# Reading a nanobody interface on ribosomal protein L17

An arginine on a loop, beside a patch of hydrophobic side chains, marks this site on 50S ribosomal protein L17 from Pseudobdellovibrionaceae. All structures here are predictions, and every binding outcome is computed from them, not measured.

Target sequence: MSSHKKLTKRFSRRNGPKKMLIKGLLVNLINNESIVTTKSKAFEIKRHFDKSITLAKKNDLNSLRILIARLSNKDAAIKLVKDIAPKFQTRNGGYTSVVKMPNRQGDNSPMALIKII

Starting nanobody: QVQLVESGGGLVQPGGSLRLSCAASGFTISTSDMGWFRQDPGKEREFVAALLRKPSSTAYADSVKGRFTISRDNAKNTLYLQMNNPKPEDTAVYYCARFEVVYVGGRLGLRFYWGQGTQVTVSS

A model of the two together, with the target as the first chain:
């Protein structure tokens, strides 16, 4: 069940369960600073985290409000703005590392660790 | 020196339960990223479960989610894998591991410290 994305992604993103899964994993990354998940989810989370850090670096009320809405989690948004984003003020992009776990060839979803640098 | 010693393997009936233990020495388990992996003969090791050093950060392979539980006892410096409702497909040598992110040749990778392994056999 891979590669369900089409060029018209907006209709596919109406499915709330997948959007909430990625949001939940993103919040877990923010709270724990590393998580283990499937490789495909790790790269998807990496994209969303990079966008969130870019916004969080602005460190203003409007950006915080947007992040609270995106994450559906006030504490995670505050941690991102106040604790995490300041580390990256002089960096543009590359805020996480994704490293593959050992996996069996030709089977299942490979796992990866994603870590905030 | 880092040393990991697995125990608790053996023969188990489908639908039963088994708890694997991993006694760690040479480092503190509560400040390390830990995991369980398994290997069929002639195949690569595969991920089973991870317990990252920050509290509440666990992950499981889809094939074991809801059936296996990773945990640790900090006082005993010991990692556990509770295997409930094992299936014949879970038959493997199980390895405890400590892992860390490292730079190797300018790229990020994982460095593993492996135990010796313990055999789990799920009979019919």
């Amino acid at each position: 069940m891979s590669s369900h994305k089409k060029l018209t992604k907006r209709f596919s993103r109406r499915n709330g369960p997948k959007k909430m899964l990625i949001k939940g994993l993103l919040v877990n990354l923010i709270n724990n600073e590393s998580i283990v998940t499937t490789k495909s989810k790790a790269f998807e989370i990496k994209r969303h985290f990079d966008k969130s850090i870019t916004l969080a670096k602005k460190n203003d009320l409007n950006s915080l409000r947007i992040l609270i809405a995106r994450l559906s989690n006030k504490d995670a948004a505050i941690k991102l703005v106040k604790d995490i984003a300041p580390k990256f003020q002089t960096r543009n992009g590359g805020y996480t590392s994704v490293v593959k776990m050992p996996n069996r060839q030709g089977d299942n979803s490979p796992m990866a660790l994603i870590k905030i640098i | 020196q880092v040393q990991l010693v697995e125990s608790g393997g053996g023969l188990v009936q489908p639908g039963g339960s088994l708890r694997l233990s991993c006694a760690a020495s040479g480092f503190t388990i509560s400040t390390s990223d830990m995991g369980w992996f398994r290997q069929d003969p002639g195949k690569e090791r595969e991920f089973v479960a991870a317990l990252l050093r920050k509290p509440s950060s666990t992950a499981y392979a889809d094939s074991v989610k809801g059936r296996f539980t990773i945990s640790r006892d900090n006082a005993k410096n010991t990692l556990y894998l509770q295997m409930n409702n094992p299936k014949p497909e879970d038959t493997a040598v199980y390895y405890c591991a400590r892992f860390e992110v490292v730079y190797v040749g300018g790229r990020l990778g994982l460095r593993f410290y492996w135990g010796q392994g313990t055999q789990v056999t799920v009979s019919s």

Numbering is sequential along each chain, not by an antibody scheme. Mutations are always in the nanobody, and each variant is built on and compared with the current lead, the best design so far.

## Variant 1

Q: CDR2's Leu52 lies against target Ser34, Ile35 and Val36, and CDR3's Phe112 against target Pro102. What follows from phenylalanine in place of Leu52 and glycine in place of Phe112?

A: Predicted affinity falls sharply, and no reliable pose emerges. Crowding at 52 or lost packing at 112 could be responsible.

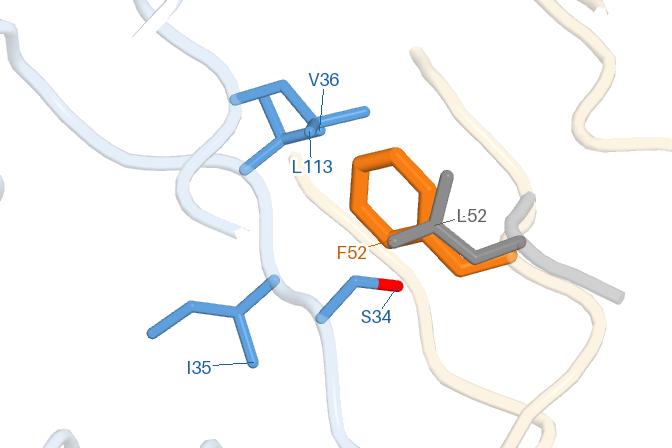
Phenylalanine in place of Leu52, overlaid on the earlier pose by target Ser34, Ile35 and Val36, with the old side chain gray, the new orange and target residues blue. Here and below, any dashes link polar atoms that lie close in one sampled model; the description keeps to bonds found in a majority of the models.

## Variant 2

Q: What about histidine in place of Leu52 alone, beside the same three target residues?

A: Again predicted affinity falls steeply, with no dependable pose. A flat, polar ring probably fits this largely hydrophobic spot poorly.

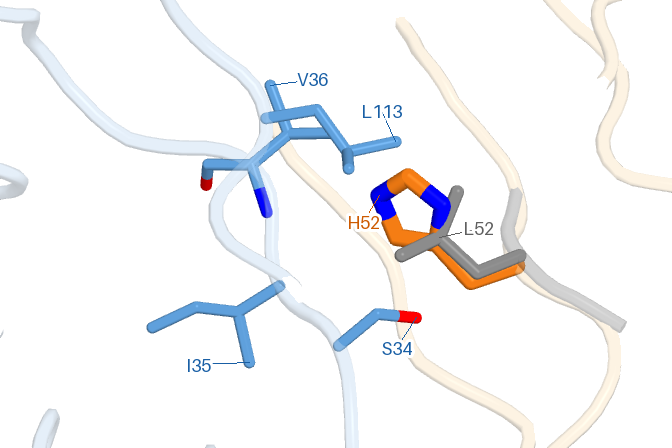
Histidine in place of Leu52, overlaid on the earlier pose by target Ser34, Ile35 and Val36.

## Variant 3

Q: CDR2's Pro55 grazes target Asn32. What does glycine in place of Pro55 do?

A: Predicted affinity rises, and this becomes the current lead. Glycine also grazes Asn32, while binder Lys54 gains a salt bridge to target Glu33. A freer backbone may let the loop settle better.

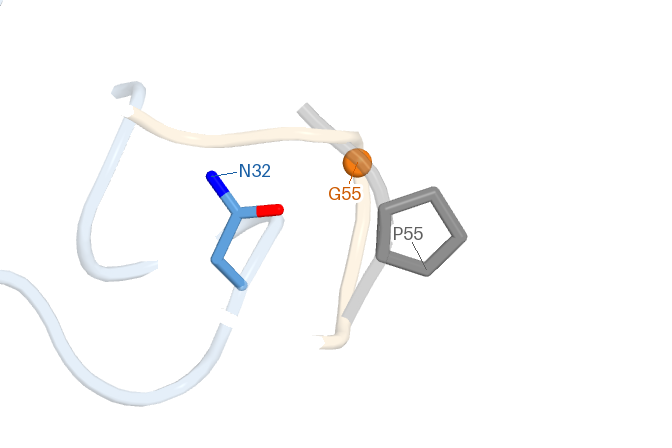
Glycine in place of Pro55, near target Asn32.

## Variant 4

Q: CDR2's Lys54 now pairs with target Glu33. How does asparagine in place of Lys54 fare?

A: Predicted affinity holds level, so the lead stays. Asparagine makes no lasting contact, suggesting that the salt bridge contributes little.

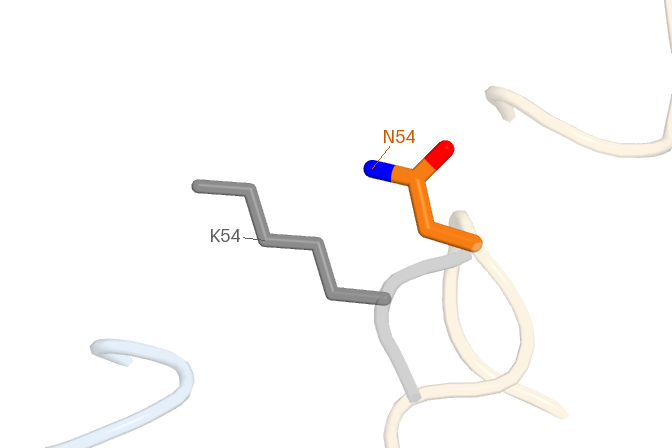
Asparagine in place of Lys54, with the old binder overlaid on the new pose.

## Variant 5

Q: Leu52 rests on target Ile35 and Val36, and Gly55 skims target Asn32. What comes of tyrosine in place of Leu52 with serine in place of Gly55?

A: Predicted affinity falls far, and the pose becomes uncertain. Another ring at 52 is the likelier cause, though serine's part is not isolated.

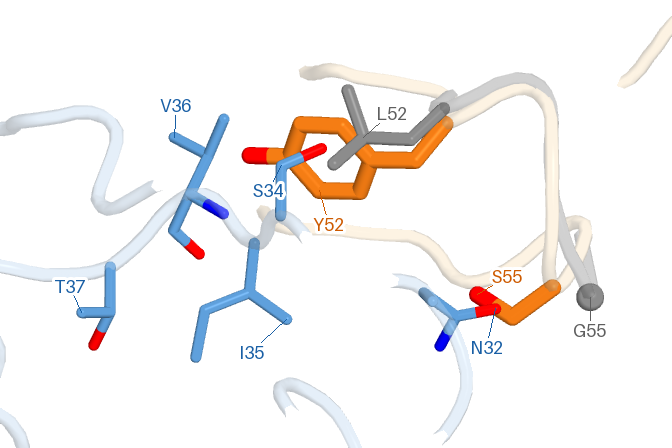
Tyrosine in place of Leu52 and serine in place of Gly55, overlaid on the earlier pose near target Asn32, Ile35 and Val36.

## Variant 6

Q: How does glutamate in place of Leu52 suit target Ile35 and Val36?

A: There is a large fall in predicted affinity and no trustworthy pose. Burying a charge here is probably costly; the position seems to need both leucine's shape and its hydrophobicity.

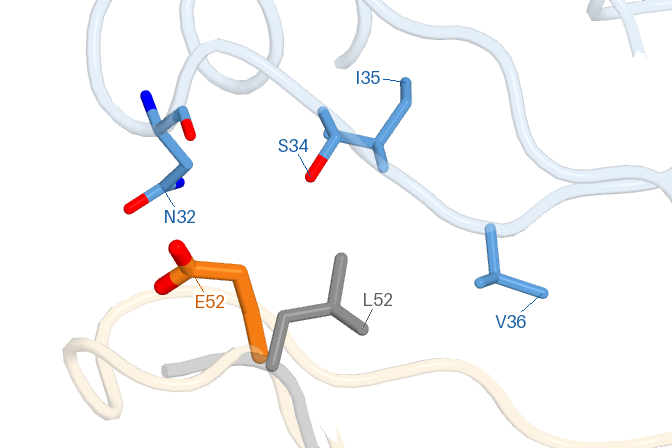
Glutamate in place of Leu52, overlaid on the earlier pose by target Ile35 and Val36.

## Variant 7

Q: CDR1's Asp33 has no stable target contact, and CDR3's Gly109 brushes target Val99. What happens with leucine in place of Asp33 and histidine in place of Gly109?

A: Predicted affinity falls heavily, leaving no credible pose. Either mutation might distort a binding loop, and their effects cannot be separated.

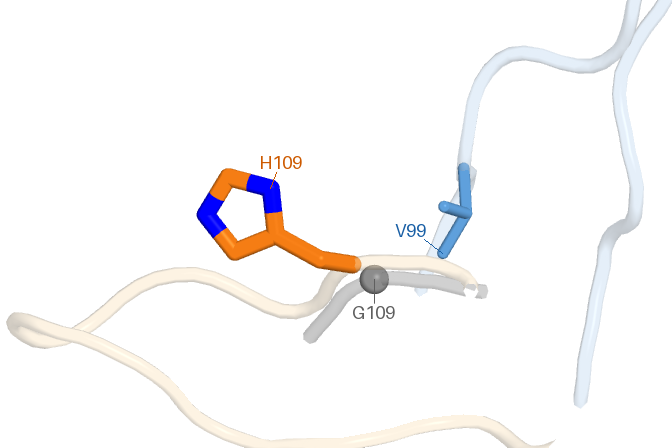
Histidine in place of Gly109, near target Val99.

## Variant 8

Q: CDR1's Ile29 makes no steady contact, while CDR3's Leu108 meets target Ser97. What do valine in place of Ile29 and proline in place of Leu108 bring?

A: Predicted affinity rises, and both mutations enter the lead. Val29 still lacks contacts, but Pro108 reaches target Ser97 and Val99. Binder Tyr103 gains a hydrogen bond to Ser97, and binder Lys54 nears the like-charged target Lys79. Proline may brace CDR3 against the strand, although neither mutation is tested alone.

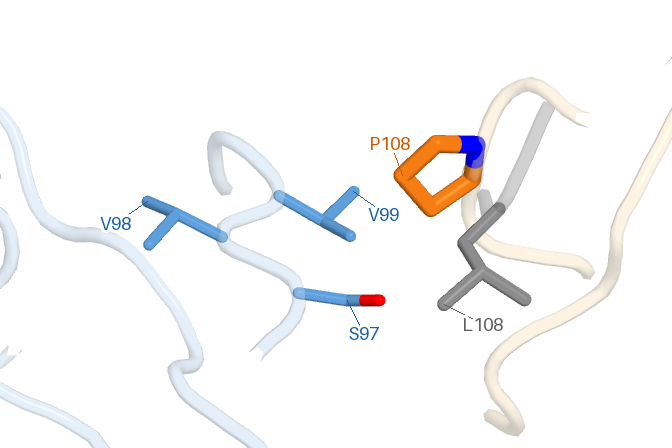
Proline in place of Leu108, beside target Ser97, Val98 and Val99.

## Variant 9

Q: Phe112 sits against target Pro102. What is the effect of leucine in place of Phe112?

A: Predicted affinity falls markedly. Leucine still touches Pro102, but binder Glu46 loses its contact with target Asn103. An aromatic face may suit the proline ring better than a branched chain does.

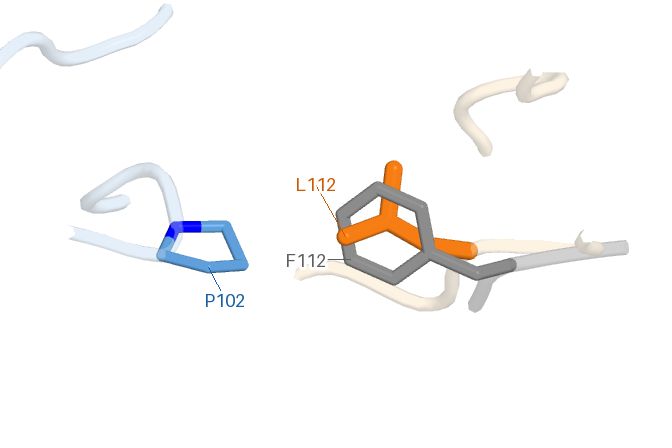
Leucine in place of Phe112, against target Pro102.

## Variant 10

Q: Lys54 touches target Asn32, pairs with Glu33 and lies near Lys79. What about histidine in place of Lys54?

A: Predicted affinity is about the same, and the lead is kept. Histidine holds none of these contacts, so lysine again appears dispensable.

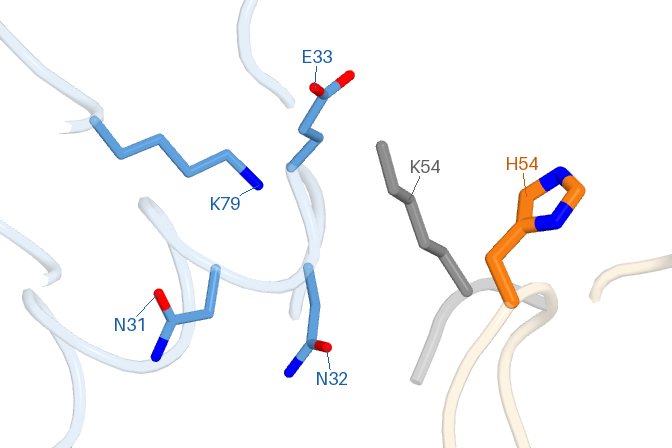
Histidine in place of Lys54, near target Asn32, Glu33 and Lys79.

## Variant 11

Q: Gly55 only just reaches target Asn32. What does arginine in place of Gly55 change?

A: Predicted affinity hardly moves, and glycine stays. Arginine lies along target Asn31 and Asn32, while binder Ser57 loses its Asn32 contact, perhaps an even trade. The position evidently has room for more than glycine.

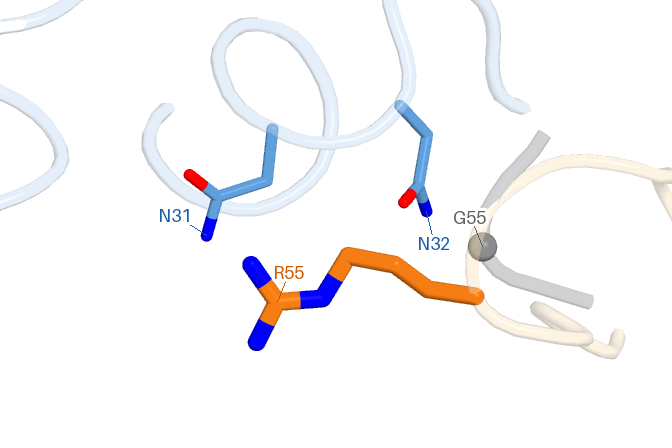
Arginine in place of Gly55, beside target Asn31 and Asn32.

## Variant 12

Q: CDR2's Ser57 contacts target Asn32. How does tyrosine in place of Ser57 compare?

A: The lead stands, as predicted affinity is essentially unchanged. Tyrosine meets target Asn28, Ile35 and Val36 and hydrogen-bonds to the Val36 backbone. Added contacts need not bring a gain.

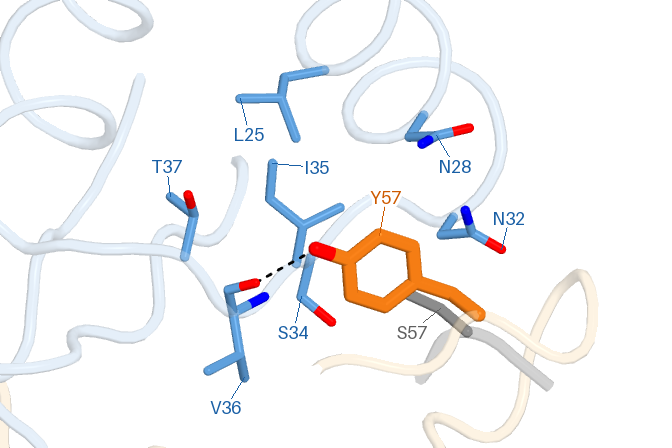
Tyrosine in place of Ser57, near target Asn28, Ile35 and Val36.

## Variant 13

Q: CDR2's Arg53 has no persistent target contact in the current lead. What follows from tryptophan in place of Arg53?

A: Predicted affinity rises, making this the lead. Tryptophan has no persistent contact either; binder Lys54 leaves target Lys79, and binder Ser57 eases off target Asn32. These shifts do not clearly explain the gain, which may come from loop shape or reduced positive charge.

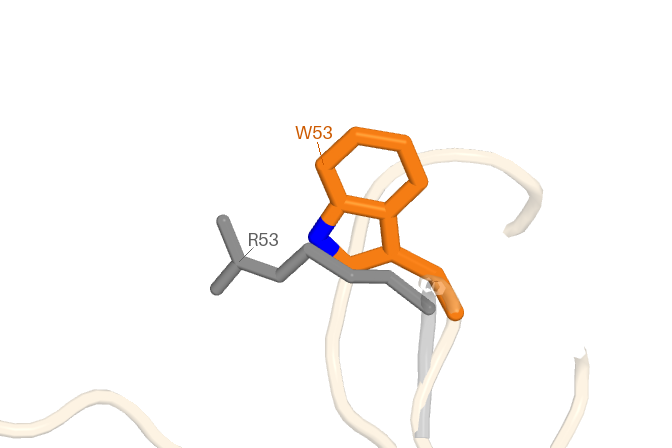
Tryptophan in place of Arg53, with no target residue near enough to draw.

## Variant 14

Q: Gly109 lightly touches target Val99. What does serine in place of Gly109 do?

A: Predicted affinity stays level, so glycine remains. Serine keeps the light touch, while binder Val101 loses contact with target Leu113. A small side chain seems to fit.

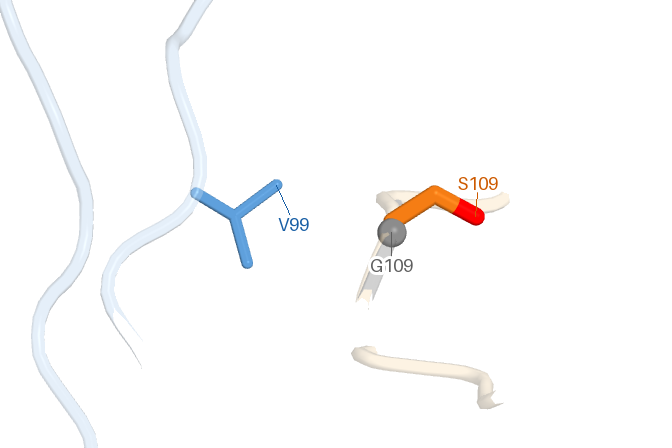
Serine in place of Gly109, near target Val99.

## Variant 15

Q: With Phe112 still against target Pro102, what comes of glycine in place of Phe112 alone?

A: Predicted affinity falls. Glycine has no steady contact; binder Val101 gains one with target Val99, and binder Glu46 moves away from the like-charged target Asp107. Losing the ring probably outweighs both, though the contacts leave unexplained why leucine's earlier fall is larger.

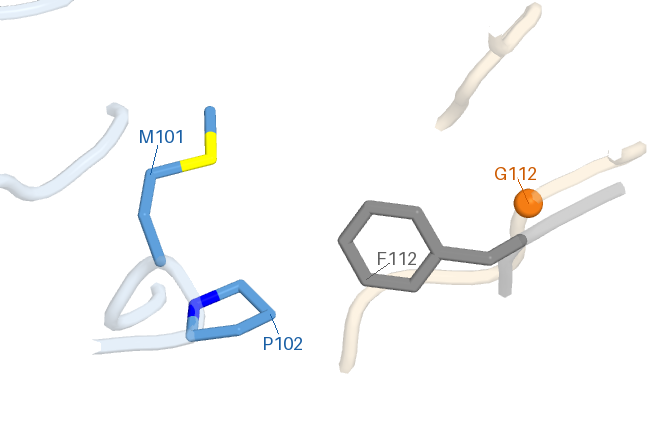
Glycine in place of Phe112, near target Met101 and Pro102.

## Variant 16

Q: CDR3's Phe99 nestles against target Met101 and Leu113. How does tyrosine in place of Phe99 fare?

A: Predicted affinity shows no real change, and the lead is retained. Tyrosine keeps both contacts, and binder Ala50 gains one with target Val36. The shared ring likely does the work.

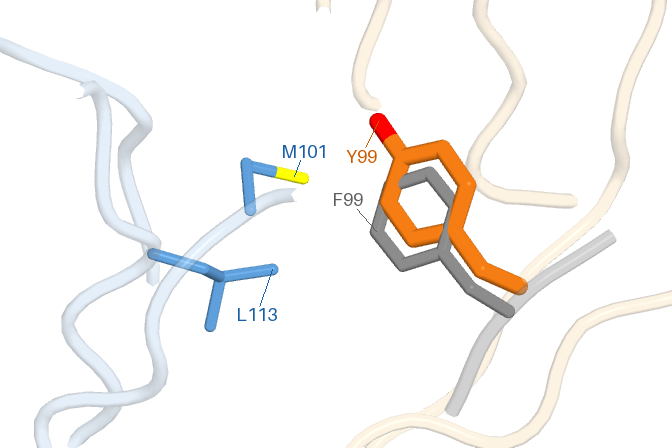
Tyrosine in place of Phe99, against target Met101 and Leu113.

## Variant 17

Q: Ser57 now skims target Asn32 and Ser34. What happens with isoleucine in place of Ser57?

A: Predicted affinity falls a long way, with no convincing pose. Since an earlier lead tolerates tyrosine, size alone is an unlikely cause; branching next to the backbone or the missing hydroxyl may matter.

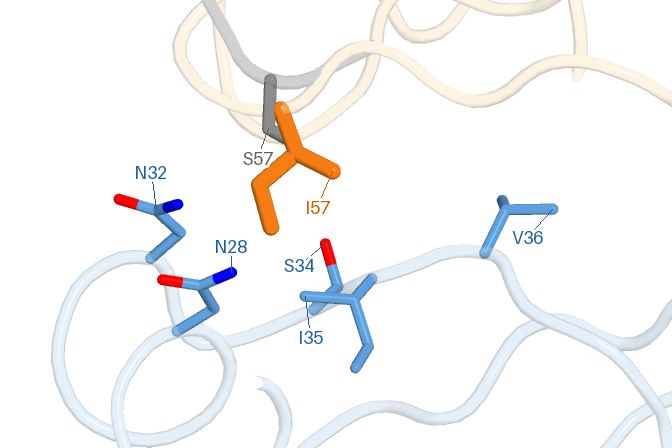
Isoleucine in place of Ser57, overlaid on the earlier pose near target Asn32 and Ser34.

## Variant 18

Q: CDR2's Ala59 touches target Val36, and CDR3's Val101 meets target Leu113 and Lys115. What results from threonine in place of Ala59 and aspartate in place of Val101?

A: Predicted affinity falls greatly, and no pose is dependable. Threonine may crowd Val36, or aspartate may put charge against Leu113; neither is tested separately.

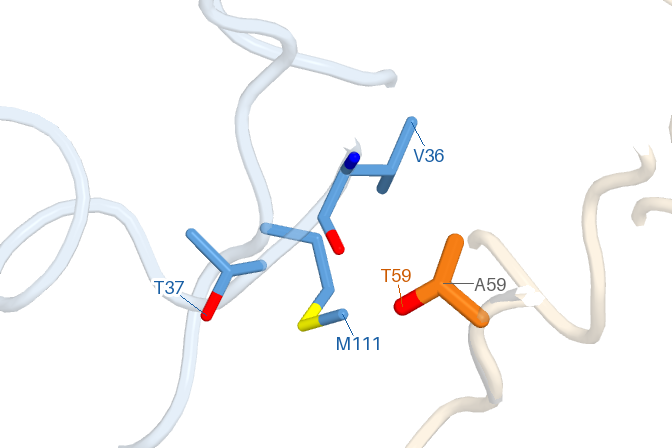
Threonine in place of Ala59, overlaid on the earlier pose near target Val36, Thr37 and Met111.

## The best design

Variant 13 is best overall, with predicted affinity far above the start and a confidently modelled interface. It carries valine in place of Ile29, tryptophan in place of Arg53, glycine in place of Pro55 and proline in place of Leu108.

Final sequence: QVQLVESGGGLVQPGGSLRLSCAASGFTVSTSDMGWFRQDPGKEREFVAALLWKGSSTAYADSVKGRFTISRDNAKNTLYLQMNNPKPEDTAVYYCARFEVVYVGGRPGLRFYWGQGTQVTVSS

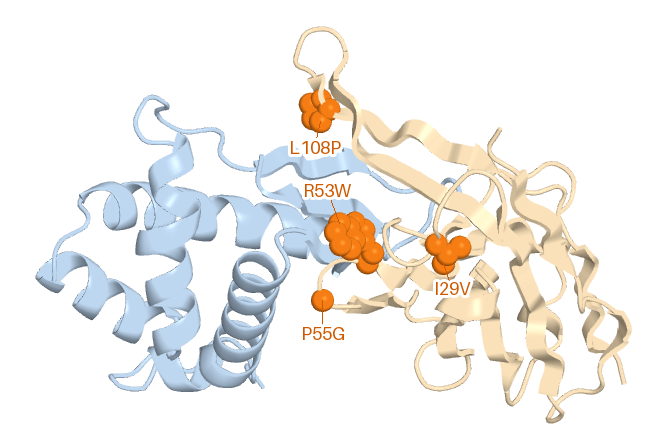
The final complex, with the target pale blue, the binder pale orange and mutated side chains as orange spheres.

## What this target wants

The predictions favor hydrophobic cover for the target's strands and neighboring loop. Binder Leu52 fits target Ile35 and Val36, Phe112 meets Pro102, and either phenylalanine or tyrosine at 99 covers Met101 and Leu113. Binder Pro108, Leu110 and Tyr103 line the strand bearing Ser97 and Val99.

The framework contributes too, although no variant tests it. Binder Phe37 and Phe47 contact target Met101, Arg45 and Phe47 form backbone hydrogen bonds to the loop, and Asp40 and Glu46 pair with target Arg104.

Binder positions 54 and 55 tolerate several side chains, and the lead's glycine at 55 and tryptophan at 53 each improve on the starting residue. The predictions argue against rings or charge at 52, leucine or glycine at 112, and isoleucine at 57. They also favor keeping binder Asp33, Ala59, Val101 and a small residue at 109, though the losses there come only from paired mutations.